Interviewer: The target is the Link domain of mouse Stabilin-1.

Its sequence: GVFHIQATSGPYGLTFSEAKEACEGQGAVLASLPQLSAAQQLGFHVCFVGWLANGSAAHPVVTPAADCGNNRVGVVSLGVRKNLSELWDAYCYR

The starting minibinder: DRAFFRYMTRRDKEELREALLAGDVEGLRRLYRRVRRRMNRAPGVSEETLAQAKAFFYRAEYVPPEEREAFLAAQ

Structure prediction before any mutation:
């Protein structure tokens, strides 16, 4: 299933390529948006933005709050990122 | 480009520098909450801007002492 990881140095510390490598080091790959969406519909809730396989950054919200999804429910996405050196967390699929 | 900086006053930016250089985690958290509240009240603030502000302040808490000057210079 889908799981969330962070850089060993703390939250929001992985470029896109580092996120891909971090998932691979866990025996996984970056999650796709459909995989994250399915996990969200089953109750997967994380307040940290992370990389997905298509180069987008998003996070799954079940319980909305001002500091988690800006009061939205579902997969809150920033879209495909122009700069893959931005630092986010990662969503992996195994 | 850090669009959320437009929601920080001159005093807020001074507090950011002071808190970061001192390793003042509580100061960083207090400042983030103040900036977040201001952004949430403003019309038209994008999800990208909100997410980038959160990422910046959460990451700032983890900048080791030897990297704090460089972190500030890169901003």
């Amino acid at each position: 299933g889908v799981f969330h990881i962070q850089a060993t140095s703390g939250p929001y510390g992985l470029t896109f390529s580092e996120a891909k490598e971090a998932c691979e080091g866990q025996g996984a790959v970056l999650a796709s948006l459909p995989q994250l969406s399915a996990a969200q519909q089953l109750g997967f809730h994380v307040c940290f933005v992370g990389w997905l396989a298509n180069g987008s950054a998003a996070h799954p919200v079940v319980t909305p709050a001002a500091d988690c999804g800006n009061n939205r429910v579902g997969v809150v996405s920033l879209g495909v990122r122009k700069n893959l050196s931005e630092l986010w967390d990662a969503y992996c699929y195994r | 480009d850090r669009a959320f900086f437009r929601y920080m006053t001159r005093r807020d930016k001074e507090e950011l520098r002071e808190a970061l250089l001192a390793g003042d985690v509580e100061g960083l958290r207090r400042l983030y909450r103040r900036v977040r509240r201001r952004m949430n009240r403003a019309p038209g603030v994008s999800e990208e801007t909100l997410a980038q502000a959160k990422a910046f302040f959460y990451r700032a808490e983890y900048v080791p002492p030897e990297e704090r000057e460089a972190f500030l210079a890169a901003q």

Designer: However plausible, the structures and binding effects here are all predictions, not measurements.

Interviewer: Does the binder mutant L50D/A51S enhance binding to the target?

Designer: Yes, it is predicted to enhance binding. Both edits are in helix 4. Serine 51 rests against the target's L78 and W88 as alanine does, while aspartate 50 gives up leucine's contact with target N70. These contacts don't explain the gain, and neither edit can be credited alone. This mutant becomes the template for further edits.

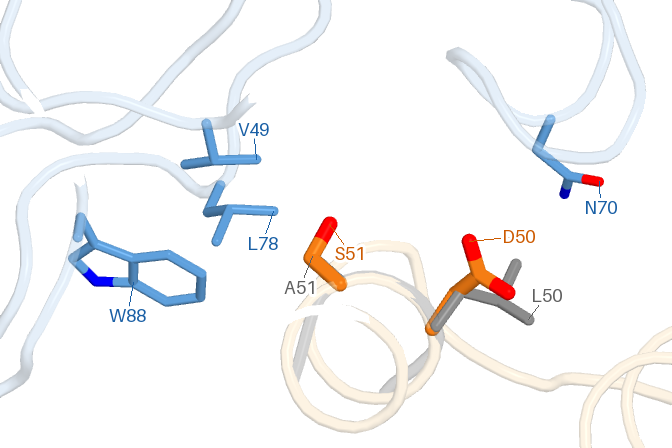
A51S/L50D beside target V49, N70, L78 and W88, with old side chains gray, new ones orange and target residues blue. Only one of the repeated predictions is pictured each time, with dashes for its possible hydrogen bonds; the text counts only contacts that most of the models share.

Interviewer: Verdict on N40Q/E47Y?

Designer: Beneficial, by prediction. In helix 4, E47 trades a salt bridge with target R72 for a tyrosine that lies across target H59, G69, N70, V76 and L78, hydrogen bonding to H59 and the G69 backbone. A ring with a polar tip plausibly suits this partly hydrophobic patch, though the edit isn't isolated. Position 40, in helix 3, goes from grazing the target to no lasting contact. Both edits join the template.

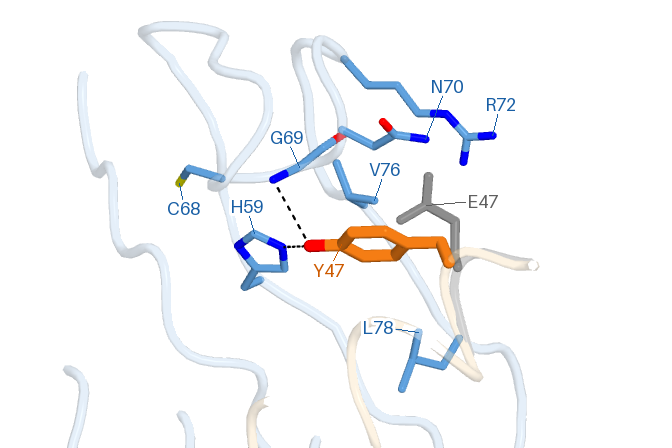
E47Y among target H59, G69, N70, R72, V76 and L78.

Interviewer: Evaluate R36L/Y47T/E48Q/Q52E: better binder, worse binder, or equivalent?

Designer: A worse binder in the model. Threonine 47 reaches target R72 and L78 but covers much less than tyrosine. The salt bridge from binder E48 to target R81 becomes a hydrogen bond, and E52 puts a negative charge near target E86. Any of these might outweigh L36's new packing against target A66 and D67. The template stays.

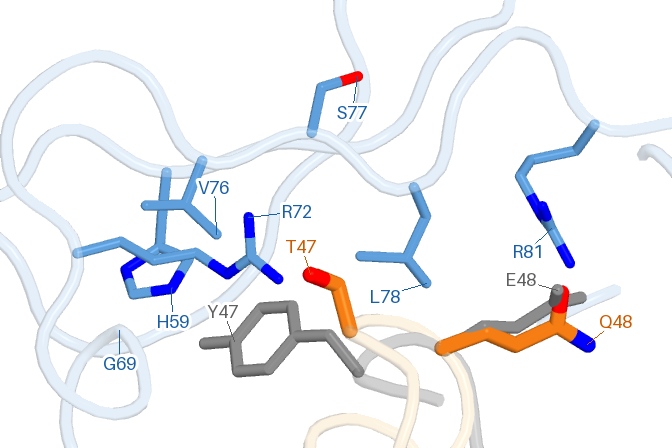
Y47T/E48Q with target H59, R72, V76, L78 and R81.

Interviewer: Rate A55M/Y62W: helps, hurts, or neutral?

Designer: It hurts predicted binding badly. Both helix 4 positions keep their target partners, Y12 and W88 for 55, G10 and P11 for 62. Elsewhere, though, binder Y47 and R59 lose hydrogen bonds to target G69 and S9, respectively. The added bulk may keep the helix from settling, and neither edit is kept.

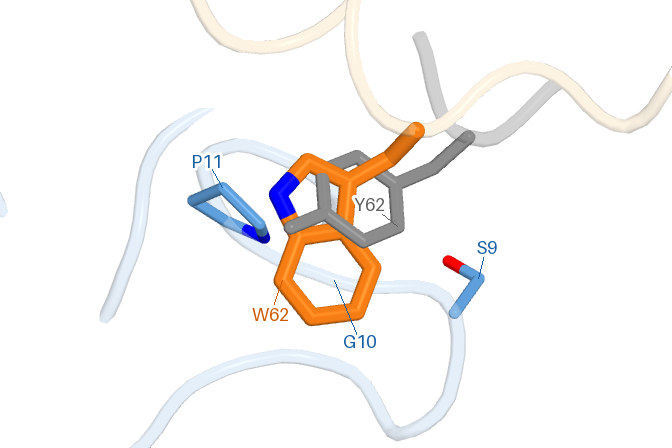
Y62W next to target S9, G10 and P11.

Interviewer: Say the binder carries S51A/Q52L. Gain, loss, or no real change in binding?

Designer: No real change is expected. Position 51 still meets target L78 and W88, and 52 still leans on that tryptophan. This suggests that neither the serine hydroxyl nor the glutamine amide is essential. The template keeps S51 and Q52.

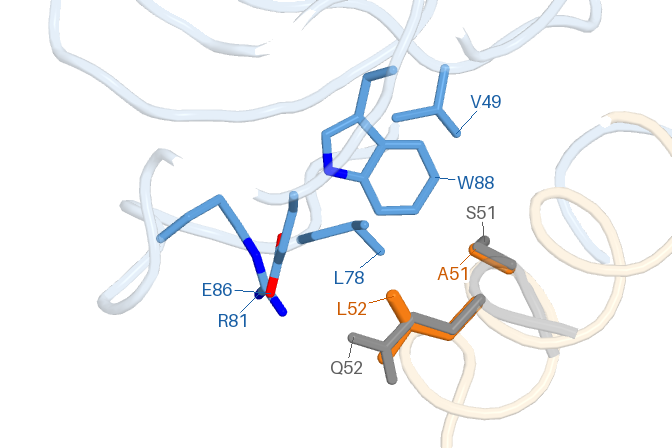
S51A/Q52L with target V49, L78, R81, E86 and W88.

Interviewer: Might Y47D/Q52F/A55Q/Y62G be expected to bind the target more poorly?

Designer: Yes, far poorer binding is expected, and the binder sits differently. Position 47 moves to target F48, 52 leaves target W88 for D67 and N70, and Q55 hydrogen bonds to target Y12 and the C47 backbone. G62 loses touch. With the whole pose changed, no single edit takes the blame. The template stands.

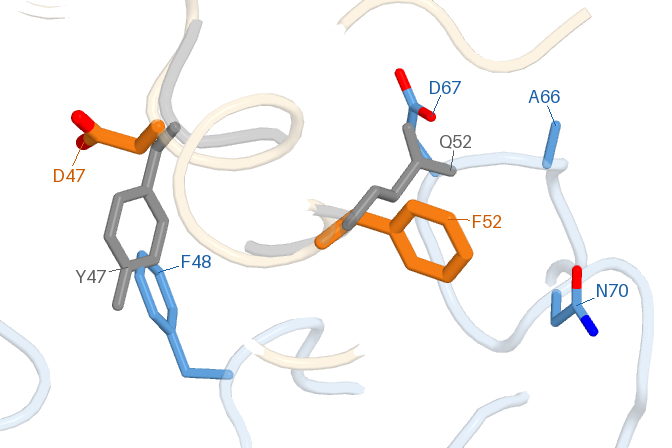
Y47D/Q52F near target F48, A66, D67 and N70, with the old binder laid onto the new pose.

Interviewer: Does Y47E/A55K/Y62R/A70E enhance binding?

Designer: No, predicted binding falls sharply, and the binder has no reliable placement. Charges replace two aromatic rings at the interface and the alanine against target Y12 and W88, which could spoil their packing. Position 70, in helix 5, has no regular target partner in the template. None of this carries forward.

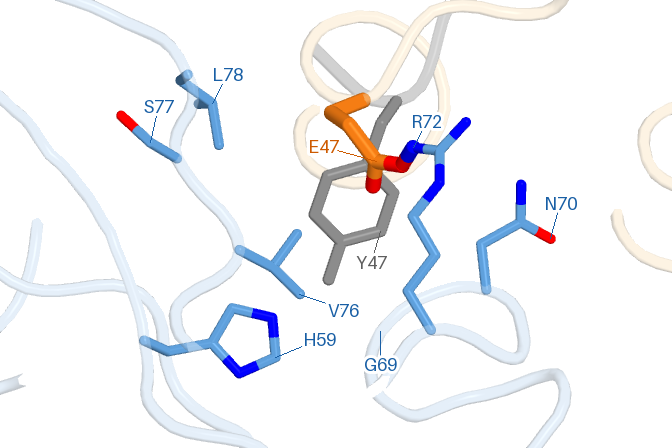
Y47E with target H59, N70, R72, V76 and L78.

Interviewer: Verdict on Y58L/R59K?

Designer: Strongly detrimental in the prediction. In helix 4, leucine 58 keeps tyrosine's target partners, Y12 and F48, and adds P11. Lysine 59 touches only target Y12, losing arginine's hydrogen bonds to target S9 and the G10 and P11 backbone. Positive charge alone may not replace arginine's branched tip, although the missing ring at 58 could matter too. The template is unchanged.

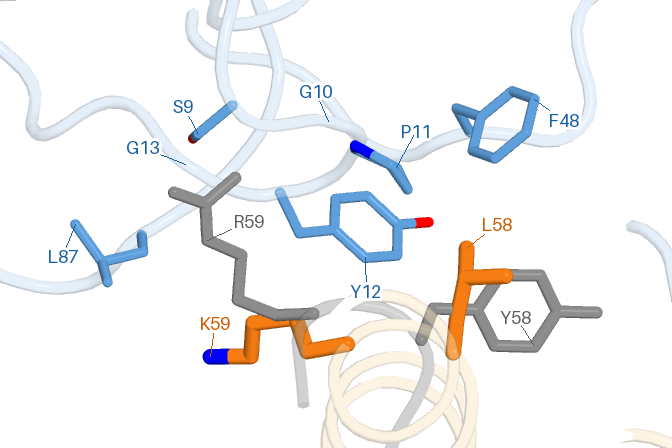
Y58L/R59K along target S9 to G13, with F48 and L87.

Interviewer: Evaluate A55L/R59W: better, worse, or equivalent?

Designer: Far worse, as modelled, with no trustworthy pose to read contacts from. Leucine may crowd target Y12 and W88, and tryptophan probably cannot reproduce arginine's hydrogen bonds to the target loop around S9. Both edits are dropped.

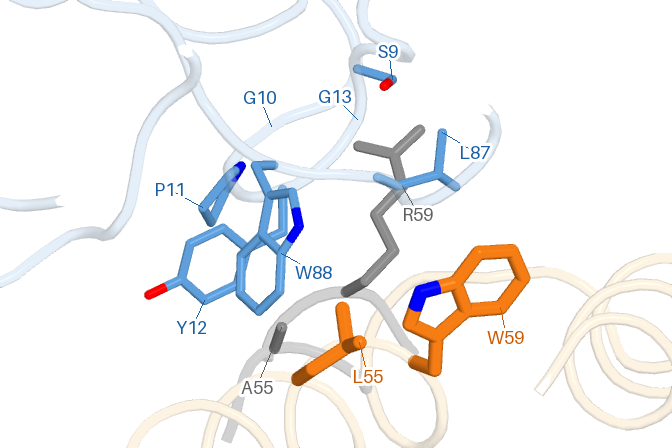
A55L/R59W beside target S9 to G13, L87 and W88.

Interviewer: Rate Y47D/Y62G: helps, hurts, or neutral?

Designer: Neutral, by prediction. Aspartate 47 loses tyrosine's broad coverage but keeps target V76 and forms a salt bridge with target R72, which may compensate. Glycine 62 lets go of target G10 and P11. Neither ring seems indispensable, then, and the earlier loss with these same edits probably involves Q52F or A55Q. The template retains both tyrosines.

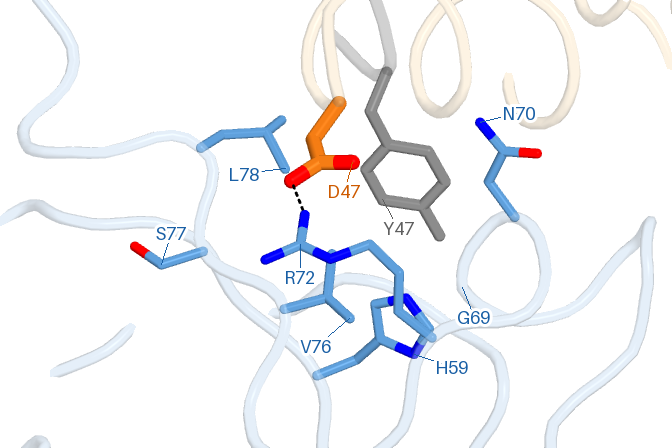
Y47D among target H59, G69, R72, V76 and L78.

Interviewer: Suppose the edits are V25A/D50L/Q52L/A70E. Gain, loss, or no real change?

Designer: A slight predicted gain. Restoring leucine 50 recovers the contact with target N70, and L52 takes glutamine's place against target W88, a reasonable home for a hydrophobic side chain. Positions 25, in helix 3, and 70 stay out of contact. Binder Q40 gains hydrogen bonds to target N70 and the A66 backbone, while binder R59 loses those to the target's S9 loop. The credit can't be divided, and all four edits enter the template.

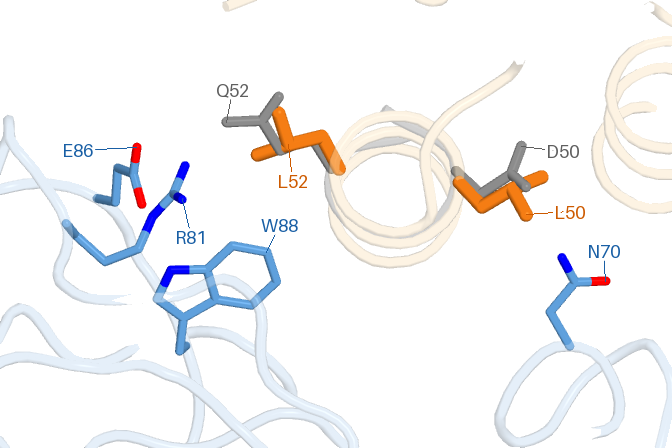
D50L/Q52L with target N70, R81, E86 and W88.

Interviewer: Might S51D/K54Y/Y58I/R59T bind more poorly?

Designer: Yes, much poorer binding is expected, and no dependable pose emerges. In the template's helix 4, K54 hydrogen bonds to the target backbone at C47 and D67, and R59 now does so at target L87. Removing both long donors, trimming position 58 and placing a charge against target L78 and W88 could each contribute. The template holds.

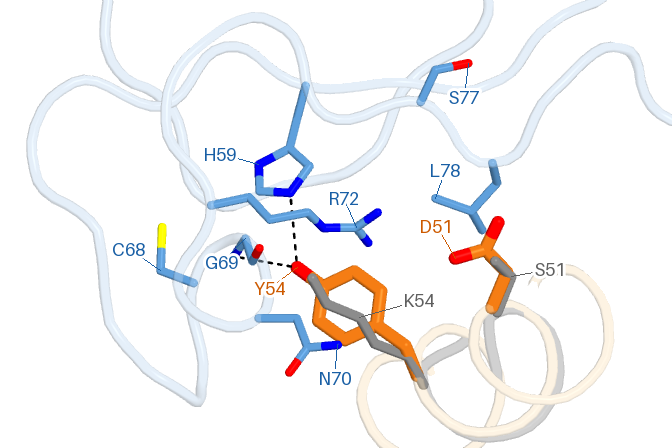
S51D/K54Y near target H59, G69, N70, R72 and L78, with the old binder laid onto the new pose.

Interviewer: Does R36W/A55Y enhance binding?

Designer: No, it greatly reduces predicted binding, leaving the binder's position uncertain. The edits remove an arginine beside the target's acidic D67 and put a large ring where only a methyl group meets target Y12 and W88. Crowding at 55 would fit the earlier mutants, but remains an inference. Neither edit is kept.

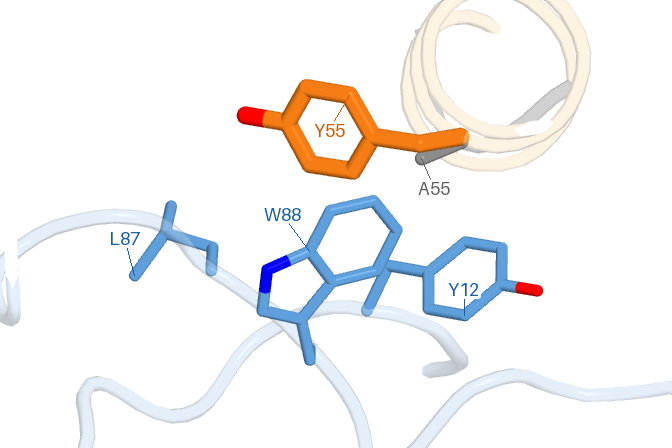
A55Y with target Y12, L87 and W88.

Interviewer: Verdict on L50Y/A55M?

Designer: Highly detrimental in the model. Tyrosine 50 only brushes target N70, where leucine packs, and binder Q40 loses its hydrogen bonds to target A66 and N70. Methionine 55 again keeps alanine's partners, target Y12 and W88, so fit may matter more there than simply touching. The template stays.

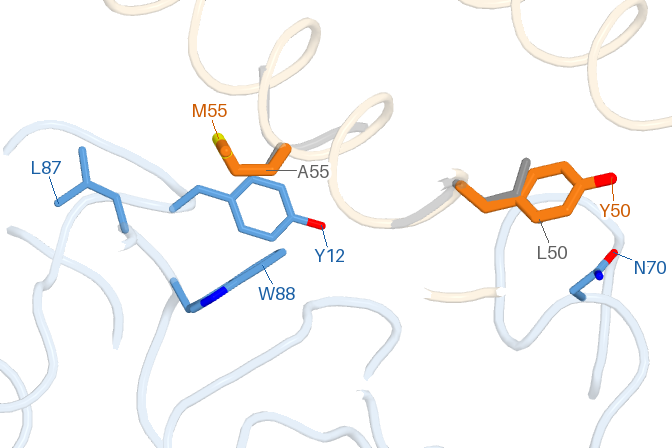
L50Y/A55M beside target Y12, N70, L87 and W88.

Interviewer: Evaluate R36I/E48Q: better, worse, or equivalent?

Designer: A far worse binder is predicted. Isoleucine 36 loses arginine's contact with target D67. Glutamine 48 touches target L78 but holds target R81 by a hydrogen bond instead of a salt bridge. Binder Y47 and K54 also lose bonds to the target backbone. Each edit removes a charge opposite to its target neighbor's, so either could be responsible. Both are discarded.

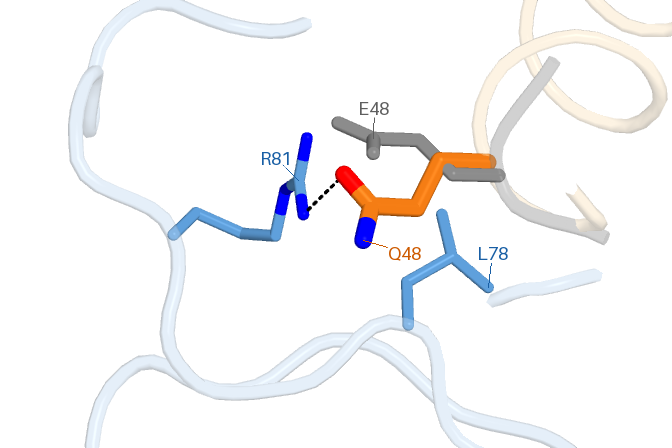
E48Q with target L78 and R81.

Interviewer: Rate Q40R/S51Q: helps, hurts, or neutral?

Designer: Neutral, as computed. Arginine 40 swaps glutamine's hydrogen bonds for packing against target A66 and D67. Glutamine 51 keeps target L78 and W88 and also reaches V49, so there seems to be room here. Binder R59 regains bonds to the target's S9 loop while binder K54 loses one to target D67, and the changes may cancel. The template is unchanged.

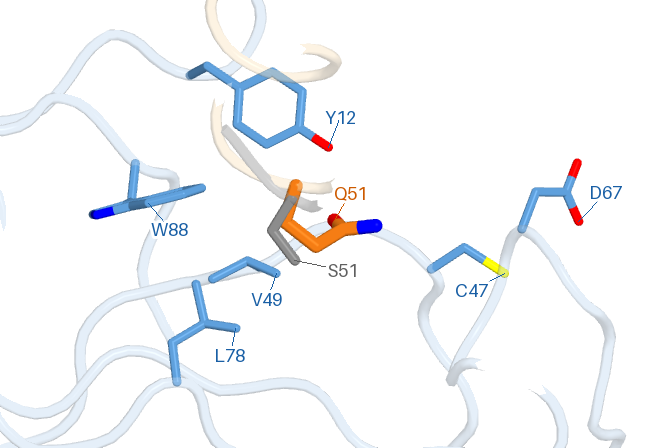
S51Q among target Y12, V49, L78 and W88.

Interviewer: Say the binder has Y47E/S51A. Gain, loss, or no real change?

Designer: A predicted loss. Glutamate 47 forms a salt bridge with target R72 and a hydrogen bond with N70, but leaves target H59, G69 and L78. Alanine 51 keeps serine's contacts, so suspicion falls on 47. Still, aspartate there is tolerated alongside Y62G, and the contacts don't fully explain the difference. The template stands.

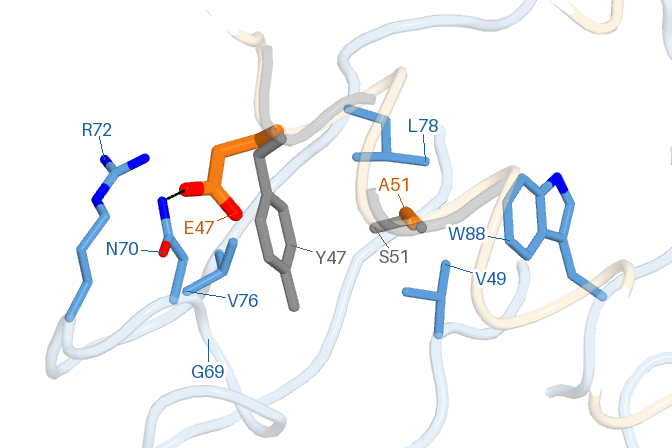
Y47E/S51A with target N70, R72, V76, L78 and W88.

Interviewer: Might D1I/R36S/A55R/Y62T bind more poorly?

Designer: Yes, far poorer binding is expected. Position 1, in a loop, stays off the target, S36 loses target D67, and T62 slips from target G10 and P11. Arginine 55 keeps target Y12 and W88 and bonds to the L87 backbone, while binder R59 loses its hold on that residue. The long side chain may displace its neighbor. None of the edits is retained.

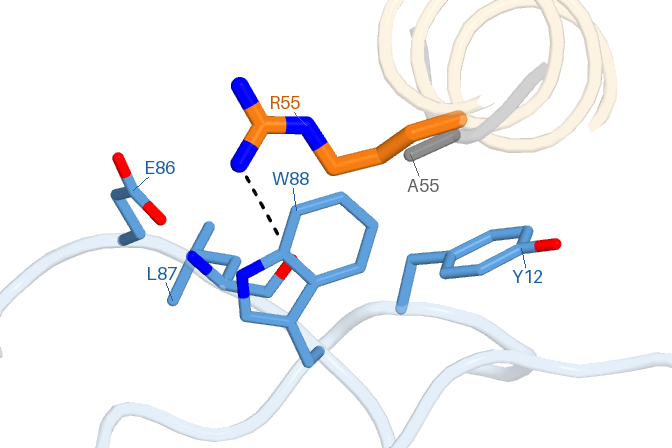
A55R beside target Y12, E86, L87 and W88.

Interviewer: Does D1Y/E48F/K54M/R59I enhance binding?

Designer: No, predicted binding drops steeply, with no convincing placement. D1 has no target contact to lose, but the other edits replace the salt bridge to target R81 and the backbone bonds to target C47, D67 and L87 with hydrophobic side chains. Those polar sites probably go unsatisfied. The template stays.

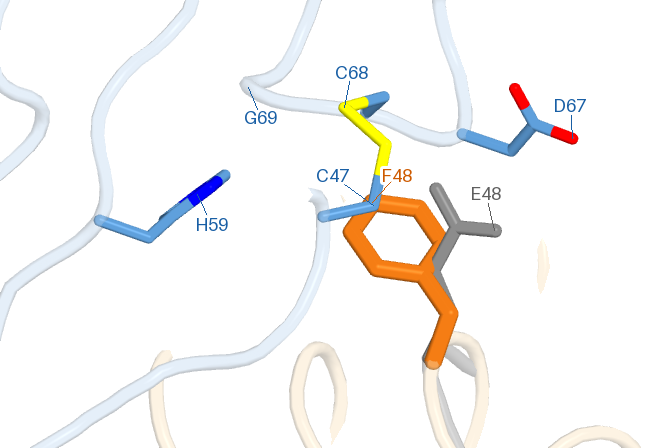
E48F near target C47, H59, D67, C68 and G69, with the old binder laid onto the new pose.

Interviewer: Which design is best overall?

Designer: The current template, which differs from the start by V25A/N40Q/E47Y/A51S/Q52L/A70E. It is predicted to bind far better than the starting design, with a confidently modelled interface.

Its sequence: DRAFFRYMTRRDKEELREALLAGDAEGLRRLYRRVRRRMQRAPGVSYETLSLAKAFFYRAEYVPPEEREEFLAAQ

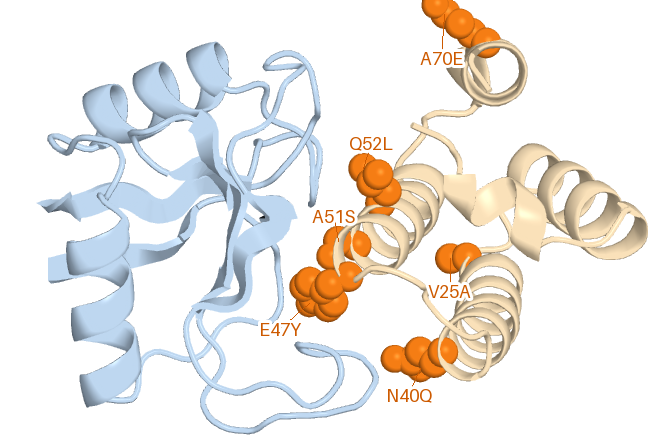
The whole final complex, with the target pale blue, the binder pale orange and side chains that differ from the start as orange spheres.

Interviewer: What does this target want from a binder?

Designer: The edits always come in groups, so each position's role is inferred. The predictions favor an interface carried by binder helix 4, with a small alanine at 55 against target Y12 and W88, and an aromatic Y58 on target Y12 and F48. They favor long, basic hydrogen bond donors, K54 and R59, reaching the target backbone. They also favor complementary charges, with E48 at target R81 and, from helix 3, R36 near target D67.

At binder position 47, tyrosine covers the target's H59, V76 and L78 patch well, though aspartate paired with target R72 may also serve. Other binder positions look more forgiving: 51 accepts serine, alanine or glutamine, 52 glutamine or leucine, 50 leucine or aspartate, 40 glutamine or arginine, and 62 even glycine. What the predictions advise against is replacing the charged side chains at 36, 48, 54 and 59, losing the ring at 58 and, most consistently, enlarging position 55.